# Side-chain preferences of an antibody Fv against a DUF4240 domain-containing protein

The target is a DUF4240 domain-containing protein from Streptosporangiales: MSTWPTWDEWLLTLDPERRAAALALRDRFAALGDAEPEAAARSEVMEDVPQLARYLVLRRLWANGMSWTPEKVSQVPAARRLVEGGADPADVTRAMNAAAYDAVFAALYAISYGADPEEEDAALPGWCLLETTPEGELTGRPLGALHEDILTLDPSGRDGADLWA

The starting Fv, numbered sequentially along each chain (H: heavy, L: light, with target residues unprefixed), is: VH: QVQLVQSGAEVKKPGASVKVSCKASGYTFTKYYIHWVRQAPGQGLEWMGYIENHYGYLKYNEKFKGKATMTSDTSASTAYMELSSLRSDDTAVYYCARSRGKPPKSMAYWGQGTTVTVSS VL: DIVMTQSPSTLSASVGDRVTITCKASRSIKDALAWYQQKPGKAPKLLISDAKTLQSGVPSRFSGSGSGTEFTLTISSLQPDDFATYFCQQGYAKPRTFGQGTKLEIK

Structure prediction before any mutation:
Amino acid sequence: MSTWPTWDEWLLTLDPERRAAALALRDRFAALGDAEPEAAARSEVMEDVPQLARYLVLRRLWANGMSWTPEKVSQVPAARRLVEGGADPADVTRAMNAAAYDAVFAALYAISYGADPEEEDAALPGWCLLETTPEGELTGRPLGALHEDILTLDPSGRDGADLWA
Amino acid sequence: QVQLVQSGAEVKKPGASVKVSCKASGYTFTKYYIHWVRQAPGQGLEWMGYIENHYGYLKYNEKFKGKATMTSDTSASTAYMELSSLRSDDTAVYYCARSRGKPPKSMAYWGQGTTVTVSS
Amino acid sequence: DIVMTQSPSTLSASVGDRVTITCKASRSIKDALAWYQQKPGKAPKLLISDAKTLQSGVPSRFSGSGSGTEFTLTISSLQPDDFATYFCQQGYAKPRTFGQGTKLEIK
Repeated sequence: MSTWPTWDEWLLTLDPERRAAALALRDRFAALGDAEPEAAARSEVMEDVPQLARYLVLRRLWANGMSWTPEKVSQVPAARRLVEGGADPADVTRAMNAAAYDAVFAALYAISYGADPEEEDAALPGWCLLETTPEGELTGRPLGALHEDILTLDPSGRDGADLWA
Repeated sequence: QVQLVQSGAEVKKPGASVKVSCKASGYTFTKYYIHWVRQAPGQGLEWMGYIENHYGYLKYNEKFKGKATMTSDTSASTAYMELSSLRSDDTAVYYCARSRGKPPKSMAYWGQGTTVTVSS
Repeated sequence: DIVMTQSPSTLSASVGDRVTITCKASRSIKDALAWYQQKPGKAPKLLISDAKTLQSGVPSRFSGSGSGTEFTLTISSLQPDDFATYFCQQGYAKPRTFGQGTKLEIK
């Protein structure tokens, strides 16, 4: 149960400049296909988290990394042999998407946290993934733990449930 | 040695707010996350969220979004959690905690807990 | 959310017994499981992280096993100090979630 005001009520609490920014963000999320563009825009404005940049990365990973279909699976020789040998194409597809999810998770985990000061020599480099402006200037906001939000952006709206069905 | 010391117990009426503090020492505050966890009387543990203390990145459990507000003051090495529009079912012990390393997976270091009691 | 289900809810045992508490995740969490001990009026104490890693200062009679969706905490020879409530917790995804707890009582 949310204690937040409605979107319209919340907009009225903002000065005109912030209100315009919130509306612009909402429109960008909607144009990009976010299922809850008002919630995403409010989160970015209120929490000062680069939700739009995070969405763009995760959306691309779902579209290009975790998007096996039975049609695509049939183009992979080992998967095709399994299906021709009697395996259910849906199960082969789910297995490939589950493996893809694990690889994406591992990659994002490695990128998102940088060096762990408990396990690293202080002389070693760190890393951080940061948001930029459209002009390429650093905003100073980190994208954070992207791997923790992969399932939230599942295009099916089922939070990754199909991966383990 | 890592130590988290929380502010004292609070008794509040419904509709009020409360802000719990968590003073950290024994480590570089800005290099780690702080979790907040609640425990209602006789109940289990519920994760409320975490905050990254350098850039202010945060995540809330959706259950507490709008109820809880997490912030930190890096100059004071202190994390805060504010509860708004208190109700009797907000009565609980609230803990802050830090993981062993930077990944905020588990909670190796705990504050002593802050009891918040909401009664009319 | 990943649901963590512990069994049993209550366990009665005697000093010297070997006890096992189980924790099941609704999805694979790989090895991202922690076990906590909590005594009345105290903060939880981390016993085991990453399914099997015993924390410093925790007696060697405590051990963890499992991966994926099924995990166990074992106390090889129960001591008086071990009567407490035990929680599992997944650290794989947000929100972090806990099992409902297992109360270990003296028989």

All structures and binding outcomes described here are predicted rather than measured.

## Heavy-chain CDR3 and CDR2

With tyrosine in place of H:Arg100, predicted affinity decreases sharply. The CDR-H3 arginine only grazes target Glu118, yet the mutant has no reliable modelled pose. So marginal a contact does not explain the loss, although a rigid, neutral ring may suit the loop or its acidic surroundings poorly.

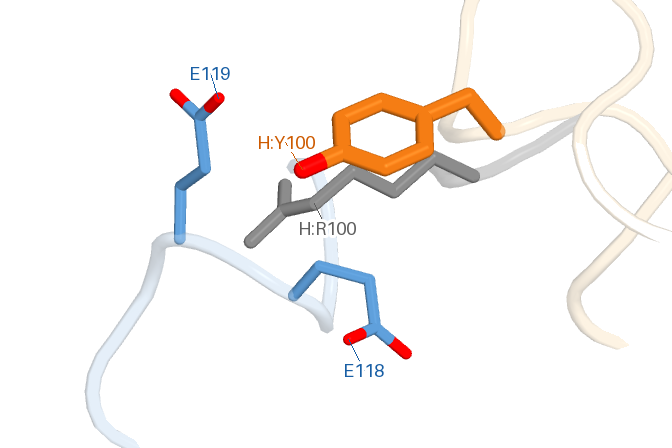
Tyrosine (new, orange) in place of H:Arg100 (old, gray), laid onto the parent pose, with target Glu118 and Glu119 in blue. The close-ups each come from a single predicted structure, whose polar contacts are dashed; a bond that most other predictions lack is treated as absent in the text.

The mutant with phenylalanine in place of H:Tyr57 outperforms the parent sequence in silico and is carried forward. In CDR-H2, tyrosine lies against target Val49, Arg54 and Gly144 and hydrogen-bonds to Arg54. Phenylalanine gives up that bond, keeps the same neighbors and also reaches Pro142 and Leu143, suggesting that the ring seats better without its hydroxyl. Elsewhere, H:Lys59 gains a hydrogen bond to the Ala145 backbone and H:Arg98 a salt bridge with Glu118, while L:Lys94 loses its packing against Asp149.

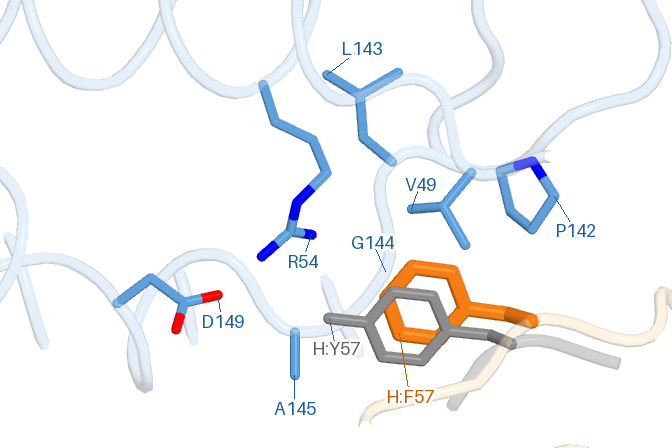
Phenylalanine in place of H:Tyr57, with target Val49, Arg54 and Pro142 through Ala145.

Valine in place of H:Phe57 is strongly disfavored by the calculation. The ring spans Val49, Arg54 and the target loop from Pro142 to Gly144, whereas the valine mutant cannot be placed with confidence. A short, branched side chain probably cannot cover this surface, hydrophobic though it is.

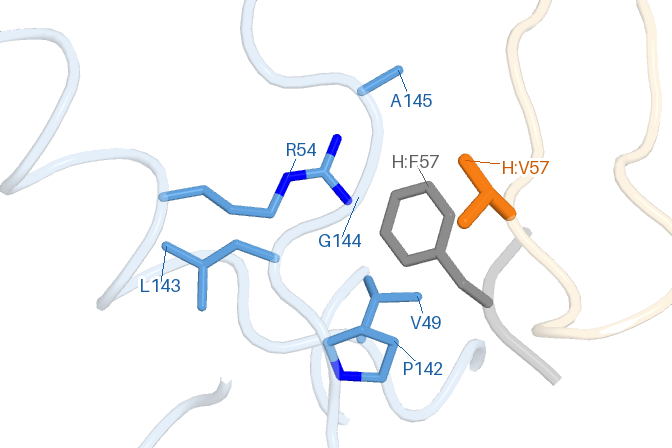
Valine in place of H:Phe57, shown with target Val49, Arg54, Pro142 and Gly144.

## Along the target from Tyr101 to Tyr113

Glycine in place of L:Lys30 makes the Fv far less likely to bind, by the model. This CDR-L1 lysine forms a salt bridge with target Asp102, and no dependable complex emerges for the mutant. Glycine both removes the charge and loosens the backbone, so either effect could be responsible.

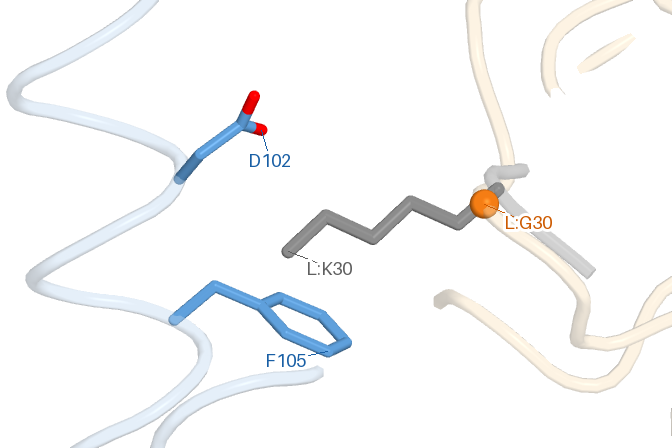
Glycine in place of L:Lys30, with target Asp102 and Phe105.

Predicted affinity is much lower with valine in place of H:Pro104. The proline rests against target Tyr113, while the mutant's position is uncertain. Since valine is also nonpolar and similar in size, the loss may reflect proline's ability to hold the CDR-H3 backbone in shape.

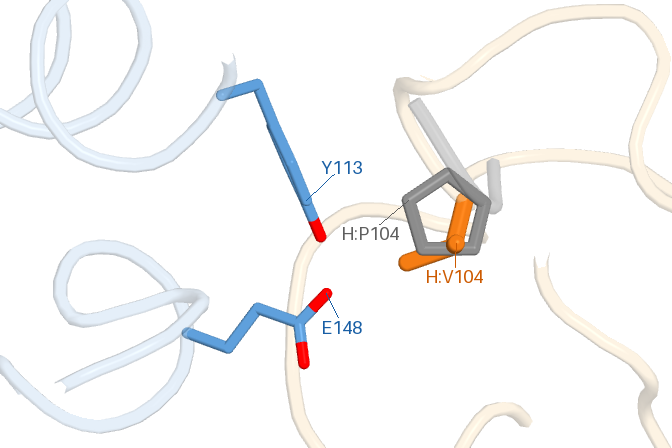
Valine in place of H:Pro104, with target Tyr113 and Glu148.

Phenylalanine in place of L:Tyr92 leaves predicted affinity essentially unchanged, and the parent sequence stands. In the parent, this CDR-L3 tyrosine touches target Tyr101 and Phe105 and hydrogen-bonds to the former. Phenylalanine keeps both ring contacts without the bond, so the hydroxyl appears dispensable. The contact between H:Lys105 and Tyr109 also disappears.

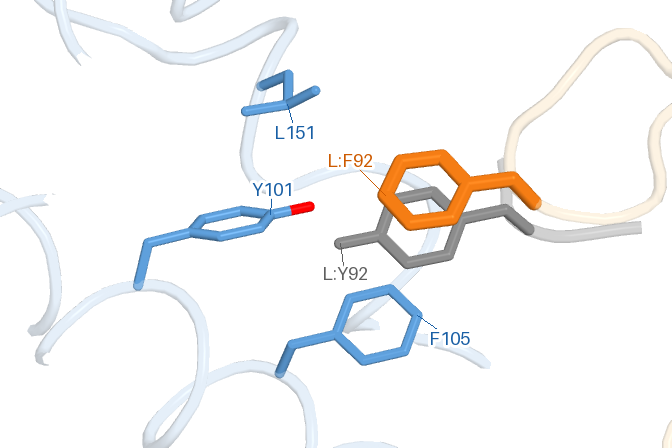
Phenylalanine in place of L:Tyr92, with target Tyr101, Phe105 and Leu151.

The mutant carrying valine in place of H:Tyr33 underperforms badly in silico. The CDR-H1 tyrosine meets target Tyr113, as do H:Pro103 and H:Pro104, but with valine the model settles on no convincing arrangement. The smaller side chain presumably lacks the reach and flat face needed for this aromatic contact.

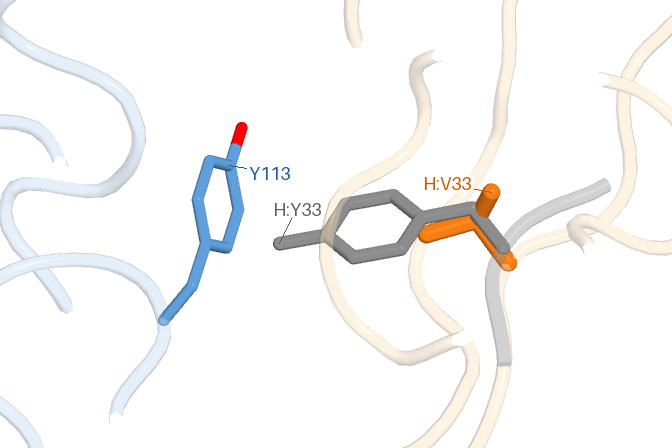
Valine in place of H:Tyr33, with target Tyr113.

## The acidic loop around Pro117

With lysine in place of H:Arg100, predicted affinity increases, and this mutant becomes the parent sequence. Lysine, like arginine, only brushes Glu118, so the contacts leave the gain unexplained. Taken with the tyrosine mutant, the result suggests that this position suits a flexible, positively charged side chain, preferably a slim one.

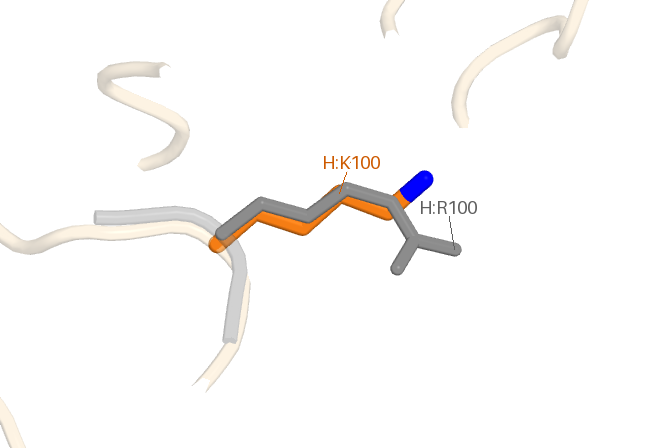
Lysine in place of H:Arg100, with no target residue near enough to be drawn.

The calculation disfavors arginine in place of H:Tyr32. Tyrosine lies across target Pro117 and Glu118 and hydrogen-bonds to the glutamate; arginine exchanges these contacts for a salt bridge with Asp116. Even beside an acidic loop, a new charge pair apparently does not make up for a well-seated ring.

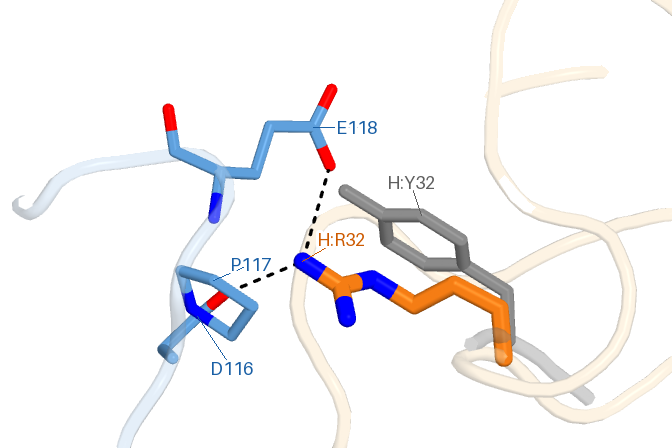
Arginine in place of H:Tyr32, with target Asp116, Pro117 and Glu118.

## The helix face at Phe105 and Tyr109

Proline in place of H:Lys105 greatly decreases predicted affinity. The lysine leans against target Tyr109, and the mutant yields no trustworthy pose. Besides removing that long, charged side chain, the mutation creates a third consecutive proline, which may force CDR-H3 into an unsuitable conformation.

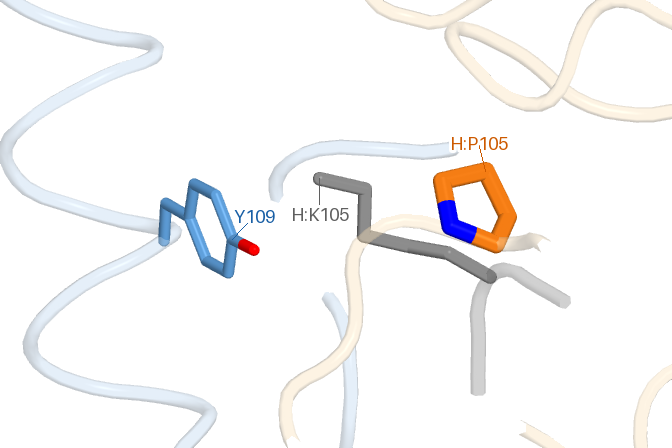
Proline in place of H:Lys105, with target Tyr109.

An Fv with phenylalanine in place of L:Ala32 is more likely to bind, by the model, and the mutation joins the parent sequence. Alanine makes no consistent contact, whereas the ring reaches target Phe105 and Tyr109, plausibly covering aromatic surface that a methyl group leaves open. H:Lys105 also gains a hydrogen bond to Tyr109. The salt bridge between L:Lys30 and Asp102 is lost, hinting that the earlier glycine mutant suffers from more than the absence of that pair.

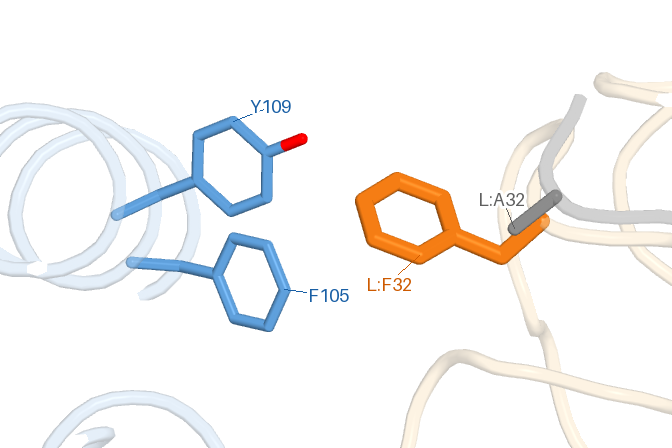
Phenylalanine in place of L:Ala32, with target Phe105 and Tyr109.

## Light-chain CDR3 and heavy-chain CDR2

Arginine in place of L:Ala93 performs on a par with the parent sequence in silico and is not retained. Where alanine has no stable partner, arginine touches Leu151, hydrogen-bonds to Thr152 and forms a salt bridge with Asp159. L:Arg27 also pairs with Asp159, and L:Lys30 regains Asp102 and meets Phe105. These additions bring no evident benefit, perhaps because ordering and desolvating an arginine offsets them.

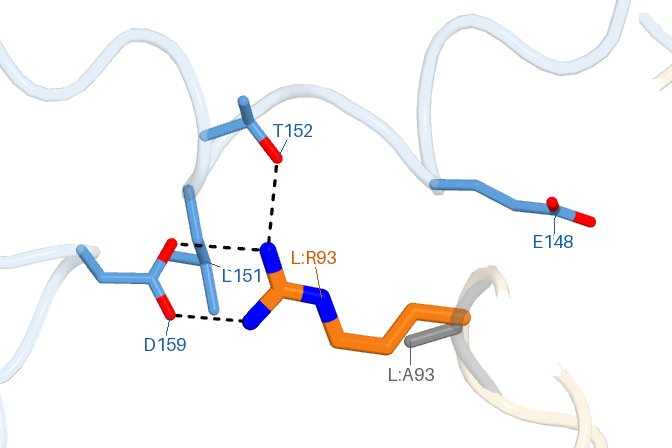
Arginine in place of L:Ala93, with target Glu148, Leu151, Thr152 and Asp159.

With histidine in place of H:Phe57, predicted affinity is far lower. Histidine keeps the contacts with Val49, Pro142 and Gly144 but loses the one with Arg54. Its smaller, more polar ring is probably a poorer partner for the arginine and the nonpolar surface nearby. A need for a full six-membered ring would also fit the tyrosine and valine results.

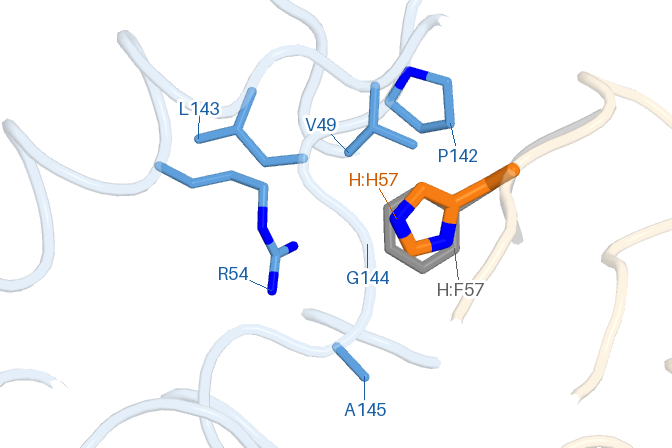
Histidine in place of H:Phe57, with target Val49, Arg54, Pro142 and Gly144.

Histidine in place of L:Tyr92 is neither favored nor disfavored by the calculation, so tyrosine stays. Histidine preserves the hydrogen bond to Tyr101 and the contact with Phe105, and adds packing against Tyr101. Meanwhile, L:Ser28 reaches Trp164, L:Lys30 engages Asp102 and Phe105, and H:Tyr32 loses touch with Pro117. This site seems to accept polar and nonpolar rings alike.

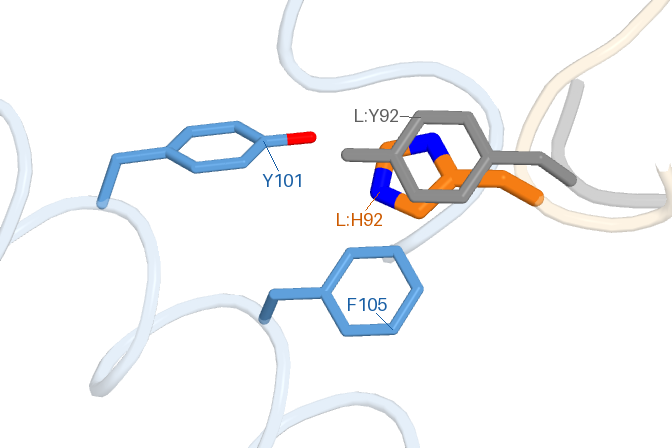
Histidine in place of L:Tyr92, with target Tyr101 and Phe105.

## The interface as a whole

The best design of the series combines H:Phe57, H:Lys100 and L:Phe32, has a confidently predicted interface, and far outperforms the starting Fv in silico: VH: QVQLVQSGAEVKKPGASVKVSCKASGYTFTKYYIHWVRQAPGQGLEWMGYIENHYGFLKYNEKFKGKATMTSDTSASTAYMELSSLRSDDTAVYYCARSKGKPPKSMAYWGQGTTVTVSS VL: DIVMTQSPSTLSASVGDRVTITCKASRSIKDFLAWYQQKPGKAPKLLISDAKTLQSGVPSRFSGSGSGTEFTLTISSLQPDDFATYFCQQGYAKPRTFGQGTKLEIK

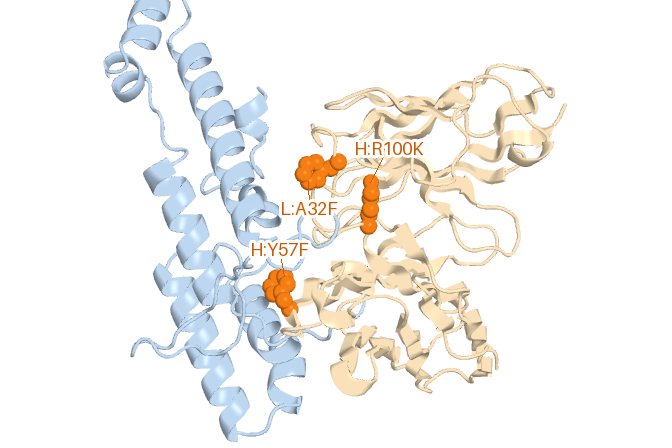
The final complex, with the target pale blue, the Fv pale orange, and the side chains that differ from the start as orange spheres.

The predictions favor a binder that meets this target with well-placed rings. Phenylalanine is preferred at H:57, against Val49, Arg54, Pro142 and Gly144, and at L:32, against Phe105 and Tyr109. Tyrosines suit H:32, beside Pro117 and Glu118, and H:33, which shares Tyr113 with the CDR-H3 prolines. L:92 accepts all three rings examined.

Positive charge complements this packing. The calculation favors lysine at H:100, H:105 and L:30 over the alternatives tried. The modelled complex also pairs H:Lys59 with Glu148 and Asp149, L:Arg96 with Glu148, and H:Lys65 with Glu47, although no mutant tests these bridges.

The predictions argue against smaller side chains at H:33 and H:57, tyrosine at H:100, and mutations likely to alter loop backbones, such as removing proline at H:104, adding it at H:105 or placing glycine at L:30. Nor do they reward salt bridges for their own sake: a new one brings no predicted gain at L:93, and predicted affinity decreases when one replaces the ring contacts at H:32.